Editing a minibinder against a CBM-cenC domain-containing protein

An arginine stands at the end of a strand, its long, positively charged side chain followed by a glycine and a short loop. It marks the binding site examined here, on a CBM-cenC domain-containing protein from Phycisphaerales. All the structures and binding effects that follow are computed, and none is measured.

The target sequence is MKSMPVLFIFCLCSSVFAQSEFEPLNLLLNPGFEQNDEGKIANWTRYDQNQSLAHVTEDLPKGCQSALKLTIDSEGSKQGALSQKLRGLPQNKTLQLSAQIKGTRQRIAYLQVKLKASGKEIKRLKTRECTTDWETVELTIPTANADELSVQLRFSQDDKAQGQSIWLADLKLIDVTE

The starting minibinder, of 71 residues, is QQQSQQLTQQQRDEYSIMIAELMNLLRTATGEERQQAQQLLKLLQQLLHEHDQDDDDDDDDDDRRRRRRRQ

This is the structural model for those sequences.
Amino acid sequence: MKSMPVLFIFCLCSSVFAQSEFEPLNLLLNPGFEQNDEGKIANWTRYDQNQSLAHVTEDLPKGCQSALKLTIDSEGSKQGALSQKLRGLPQNKTLQLSAQIKGTRQRIAYLQVKLKASGKEIKRLKTRECTTDWETVELTIPTANADELSVQLRFSQDDKAQGQSIWLADLKLIDVTE
Amino acid sequence: QQQSQQLTQQQRDEYSIMIAELMNLLRTATGEERQQAQQLLKLLQQLLHEHDQDDDDDDDDDDRRRRRRRQ
């Protein structure tokens, strides 16, 4: 009795319609950097407020509908960050972070991922730095025993960075566990 | 000032388990089941995010490509 219902349900799930479009879920909240009416971008936090953030729809890489534009308005004492923390990660997964990134100046920004287990950082991964062209960057992230992950856009805030801009488009964090 | 926003550790653990189960379901889910699972996953992540008044403000500006050589 009990095995027949389970098998039947499994068969229905695997045979639902001929066109099974399996689209990977983007694990990030607000990956499109949408702003509210007050100009704040939900679900993303910053170390300081020395930047202007905008959701832009022009001069985008092929296939992208929008991007974040971050402009450095004033000098900061430290490197800046725009971050989102994800909690509740299942163990032993492989995640992939990907995005397209561009800056008005080479080497002013990159993406970083930090993994923590029980409050302790166990791993830190960085992409290559931006150029003045749209570049695709990726990280493969084995979660191991991590229960927390931070995704960060990191950027220079020295005197030479003032007035420079960084664009981030097509940001995705996907479970690619085989 | 409503600390009804505070989650207990037991609640955070329960949400984390539900998130892991939803991620496994989403490996094969399609259609409405997938959409419902995605919505619930995002809700749980949002609940954990709002509880987490984190200060992951570590300063790791060890930028080897630049040095702070100032006068």

That arginine is the target's Arg87. The binder's first helix lies over the neighbouring Gly88 and Pro90, its second crosses target Leu25, Leu29 and Asn43, and an aspartate-rich loop runs on toward target Tyr47 and several basic residues. Each trial edits the best design so far, called the parent.

The first trial puts methionine in place of Leu41 and glutamate in place of Asp56, and predicted affinity is about level with the parent's. Met41, in the second helix, rests on target Leu25 as the leucine does. In the loop, the longer Glu56 turns a glancing contact with target Tyr47 into packing and forms a salt bridge with target Lys78. The pose shifts, however, and contacts with target Gly88 and Phe22 disappear, perhaps cancelling the gains.

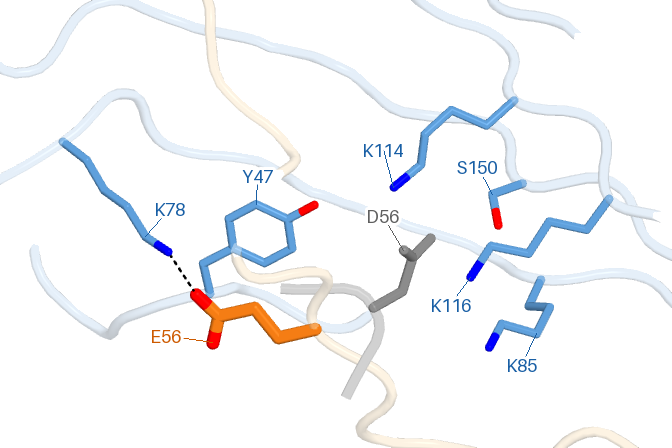
Glutamate in place of Asp56 near target Tyr47, Lys78 and Lys85, with the old side chain gray, the new one orange and target residues blue. These views use one predicted model apiece and draw its polar contacts as dashes; the text counts only contacts that most of the models share.

The variant with glutamine in place of Ile19, leucine in place of Ala20, methionine in place of Leu26 and alanine in place of Asp58 shows poorer predicted binding. No reliable pose emerges. In the parent, Ile19 and Ala20 sit against target Gly88 and Pro90, where added polarity or bulk may fit badly, and Asp58 pairs with target Lys114, which alanine cannot do. Leu26 only grazes the target. The four effects cannot be separated.

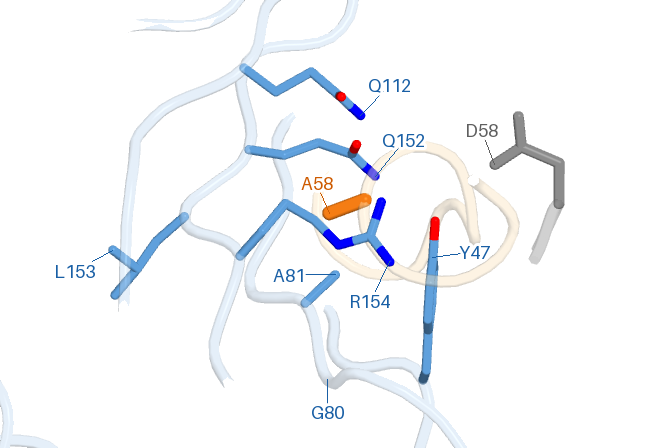
Alanine in place of Asp58, overlaid on the parent's pose, near target Tyr47, Gln152 and Arg154.

The affinity computed for asparagine in place of His49 and methionine in place of Asp59 roughly equals the parent's. As the pose shifts, position 49 trades packing on target Asn43 for a hydrogen bond to the backbone of target Lys85, apparently an even exchange. Position 59 remains peripheral, brushing target Lys114 instead of Lys78.

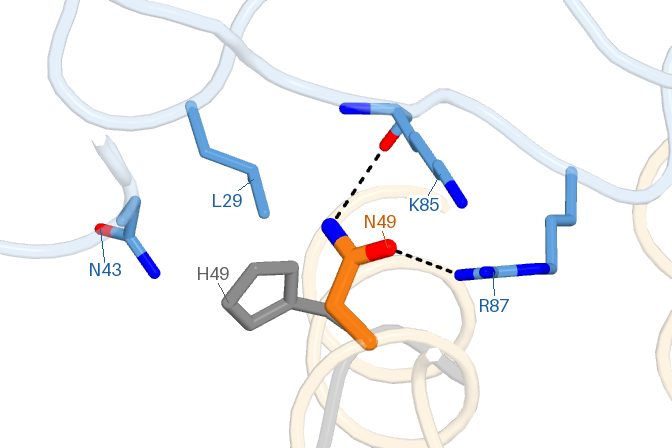
Asparagine in place of His49, with target Leu29, Asn43, Lys85 and Arg87.

I would call arginine in place of both Glu33 and Asp54, proline in place of Asp58 and glutamine in place of Asp63 neutral for predicted binding. Pro58 gives up the salt bridge to target Lys114 but packs on target Tyr47 and Ala81, and its backbone hydrogen-bonds to target Arg154. The other edited residues touch little or nothing. A charge at 58 thus seems dispensable in this shifted pose.

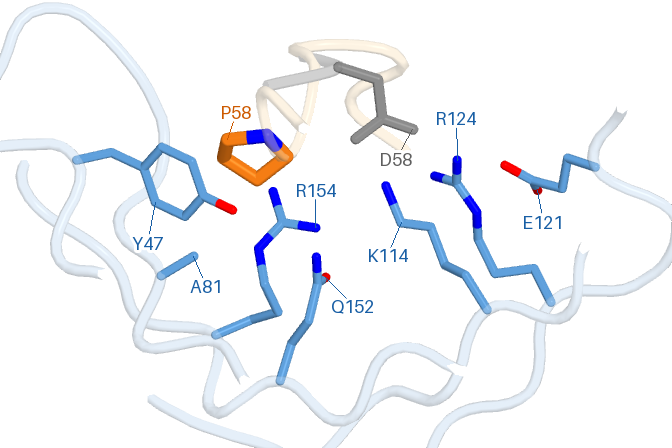
Proline in place of Asp58, with target Tyr47, Ala81, Lys114 and Arg154.

Consider next asparagine in place of Gln38 and glutamate in place of Asp62. The pair leaves predicted binding essentially unchanged. The shorter amide still packs on target Leu25, and neither acid at 62, in the third helix, finds a steady partner. The starting design remains the parent.

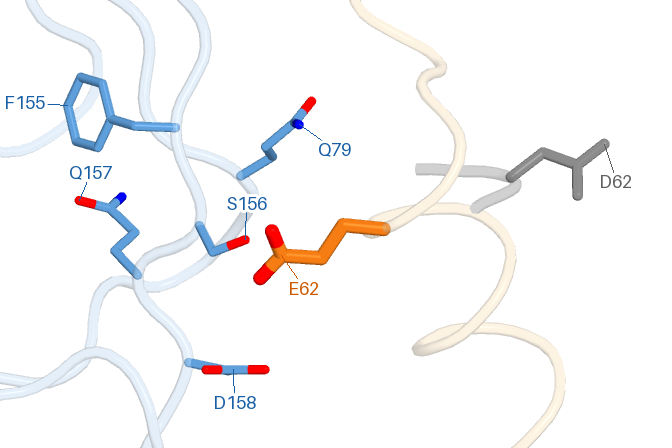
Glutamate in place of Asp62, with the parent overlaid on the new pose, near target Gln79, Phe155 and Ser156.

With glutamate in place of Ser16 and tyrosine in place of Gln39, predicted affinity makes a large gain. Ser16 only packs on target Gly88, whereas Glu16 also lies against target Arg87 and forms a salt bridge with it. The pose shifts, relieving a like-charge approach between binder Arg12 and that arginine, and binder Ala20 gains a backbone hydrogen bond with Gly88. Position 39 has no steady contact before or after, so the glutamate is the likelier cause, though it is not tested alone. This variant becomes the parent.

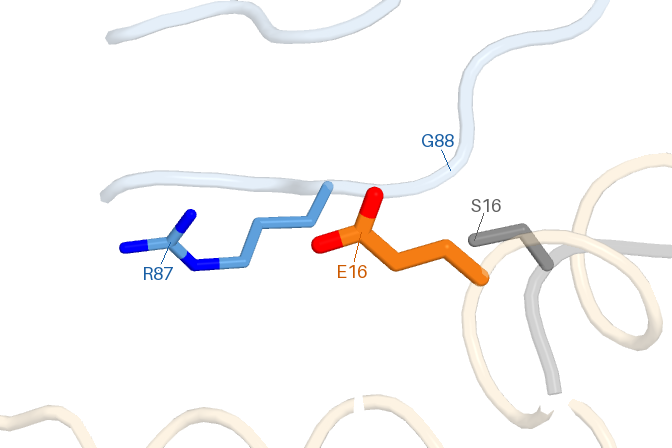
Glutamate in place of Ser16, with target Arg87 and Gly88.

The variant with phenylalanine in place of Asn24, threonine in place of Gln45, tyrosine in place of Asp52 and phenylalanine in place of Asp55 shows much poorer predicted binding. Its placement is uncertain, so only the parent offers clues. There Asn24 hydrogen-bonds to target Lys93, Asp52 pairs with target Arg87, and Gln45 packs on target Leu29 and Leu86 while bonding to the Arg87 backbone. Losing any of these could matter. Asp55 merely skims target Thr45.

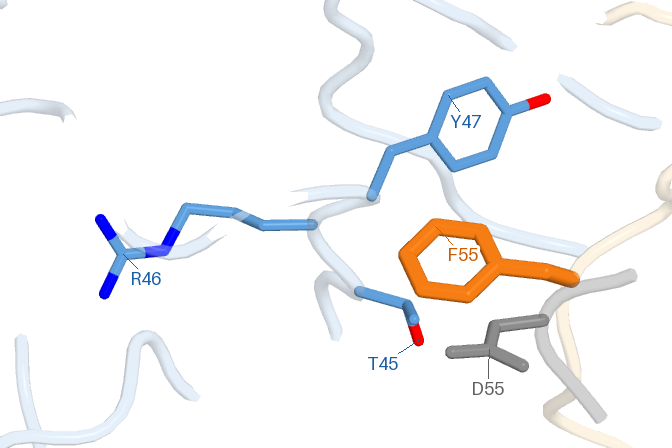
Phenylalanine in place of Asp55, with target Thr45, Arg46 and Tyr47.

The affinity expected from valine in place of Lys42 and tryptophan in place of Gln46 trails the parent's by far. The variant has no dependable pose. From the second helix, Lys42 packs on target Leu25 and hydrogen-bonds to the backbone of target Asn26 and Leu28, which valine's side chain cannot do. Gln46 bonds to target Asn43, where a bulky indole may be a poor substitute.

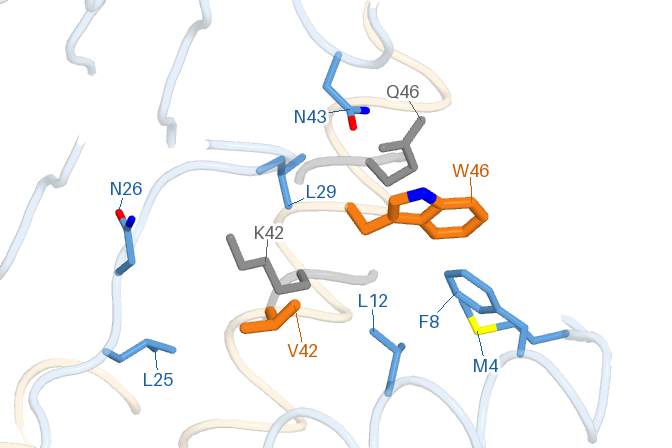
Valine in place of Lys42 and tryptophan in place of Gln46, near target Leu25, Asn26, Leu29 and Asn43.

I would count phenylalanine in place of Leu48 with lysine in place of Asp58 a heavy loss for predicted binding. Again the complex is poorly defined. Leu48 packs on target Arg87, and a rigid ring may crowd it. Asp58 pairs with target Lys78 in this parent, so reversing its charge could repel where the earlier, uncharged proline does not.

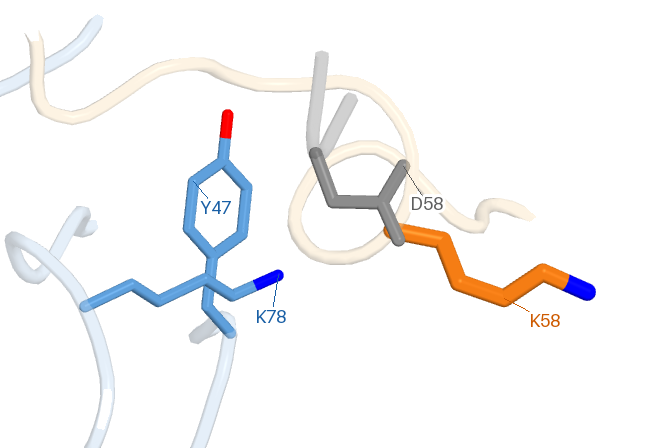
Lysine in place of Asp58, overlaid on the parent's pose, with target Tyr47 and Lys78.

Take now glutamine in place of Arg34 and arginine in place of Asp52. They hurt predicted binding badly, leaving no trustworthy pose. Arg34 packs on target Phe22, but earlier variants lose that contact without net cost. Suspicion therefore falls on Arg52, which puts a positive charge where the parent has a salt bridge to target Arg87.

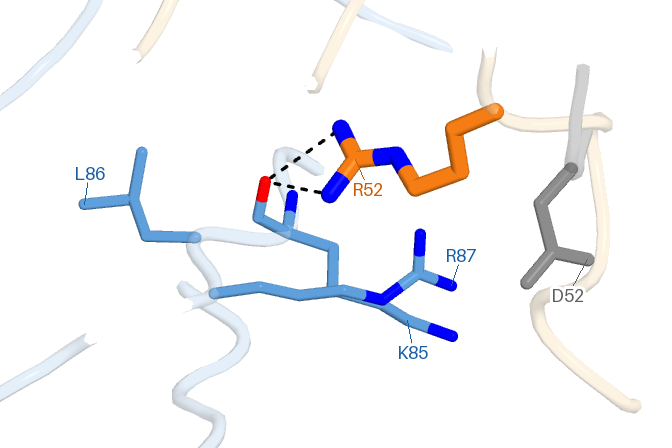
Arginine in place of Asp52, with target Lys85, Leu86 and Arg87.

With lysine in place of Glu33 and glutamate in place of Gln46, predicted affinity suffers a large loss. The binder cannot be placed with confidence. Glu33 has no steady partner, and an earlier variant tolerates arginine there, which points to position 46. Glutamate matches glutamine in size but adds a charge and cannot donate a hydrogen bond, which may spoil the contact with target Asn43.

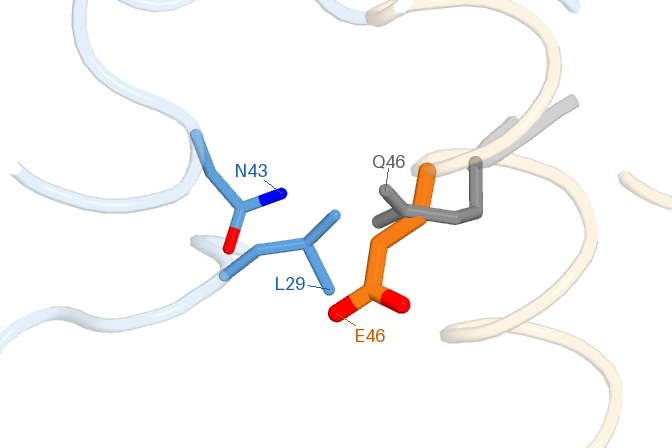
Glutamate in place of Gln46, with target Leu29 and Asn43.

The variant with leucine in place of Gln2 and alanine in place of Gln38 shows better predicted binding. Position 2 stays clear of the target. Ala38 still packs on target Leu25, and binder Lys42 gains packing on target Leu27. A methyl group may suit this nonpolar patch better than either amide, but the contacts explain the gain only weakly. Both edits are carried forward.

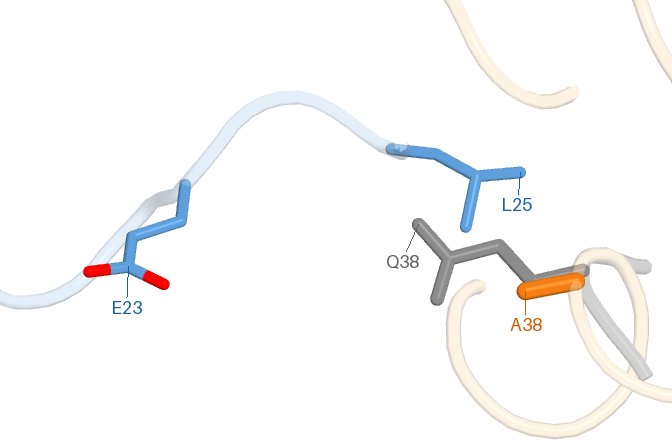
Alanine in place of Gln38, with target Glu23 and Leu25.

The affinity computed for serine in place of Ala20, proline in place of Asp55, tyrosine in place of Asp56 and methionine in place of Asp59 exceeds the parent's. Ser20 preserves the contacts with target Gly88 and Pro90, and Pro55 touches only lightly. Tyr56 exchanges a salt bridge with target Lys116 for packing on target Thr45 and Tyr47, and Met59 also settles on Tyr47. In the shifted pose, binder Asp58 gains hydrogen bonds to target Ser83 and the backbone of Tyr47 and Lys114. Covering the target's tyrosine plausibly helps, although methionine at 59 brings no gain in its earlier pairing. All four edits pass into the new parent.

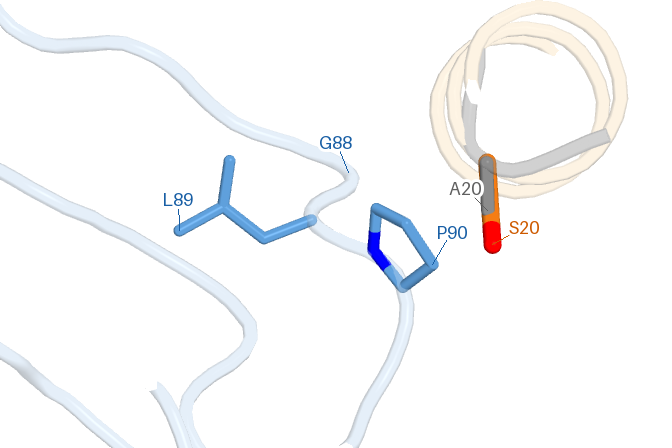
Serine in place of Ala20, with target Gly88, Leu89 and Pro90.

I would judge asparagine in place of both Ser20 and Gln45, alanine in place of Leu41 and leucine in place of Asp57 a major setback for predicted binding. No convincing pose is found. Asn20 may crowd target Gly88, Asn45 may fall short of the Arg87 backbone, and Leu57 cannot keep the aspartate's salt bridges with target Lys85 and Lys116. Leu41 makes only slight contact in the parent.

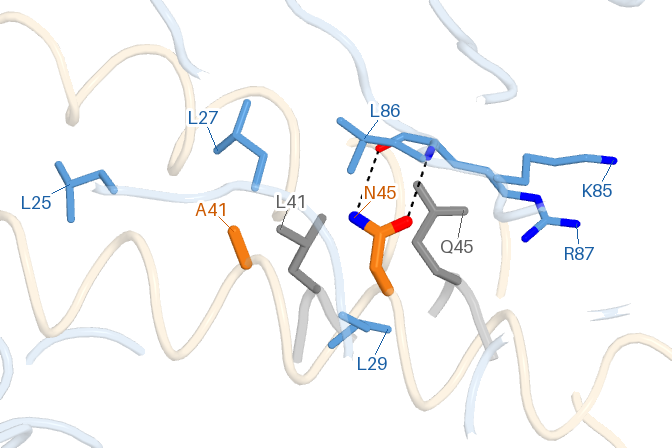
Asparagine in place of Gln45 and alanine in place of Leu41, near target Leu25, Leu29, Leu86 and Arg87.

Consider glycine in place of Gln36 and histidine in place of Lys42. Predicted binding hardly changes, and the parent stands. Position 36 makes no steady contact either way. His42 loses the contacts with target Leu27 and Leu28 but still packs on Leu25 and Leu29 and bonds to the Asn26 backbone. Set against the valine variant, this suggests that position 42 benefits from reach and a hydrogen-bond donor.

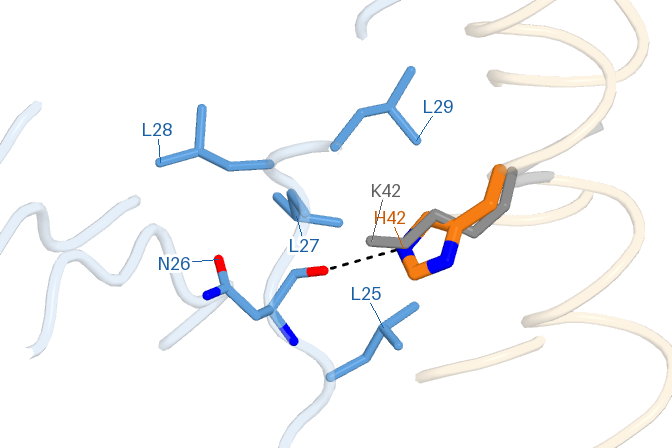
Histidine in place of Lys42, with target Leu25, Asn26, Leu27, Leu28 and Leu29.

The best design overall carries Leu2, Glu16, Ser20, Ala38, Tyr39, Pro55, Tyr56 and Met59. It is predicted to bind far better than the start, with a confidently modelled interface.

Its sequence is QLQSQQLTQQQRDEYEIMISELMNLLRTATGEERQQAAYLLKLLQQLLHEHDQDPYDDMDDDDRRRRRRRQ

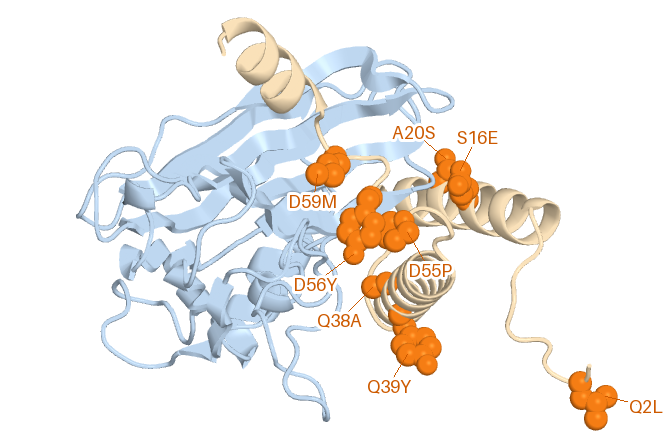
The final complex, with the target pale blue, the binder pale orange and side chains that differ from the start as orange spheres.

The predictions favor a binder that surrounds target Arg87 with acids at 16 and 52 and leucine at 48, although in the final model Glu16 only packs there and Asp52 supplies the salt bridge. They favor small residues at 20, against target Gly88 and Pro90, and at 38, against target Leu25. The second helix does best with lysine or histidine at 42 and glutamines at 45 and 46, combining packing with hydrogen bonds. In the loop, tyrosine at 56 and methionine at 59 cover target Tyr47, while aspartates at 57 and 58 engage nearby lysines and polar groups. Positive charge at 52 or 58, larger residues at 20 or 48, shorter ones at 45, valine at 42, and tryptophan or glutamate at 46 all accompany predicted losses and are best avoided, with the caution that none is tested alone.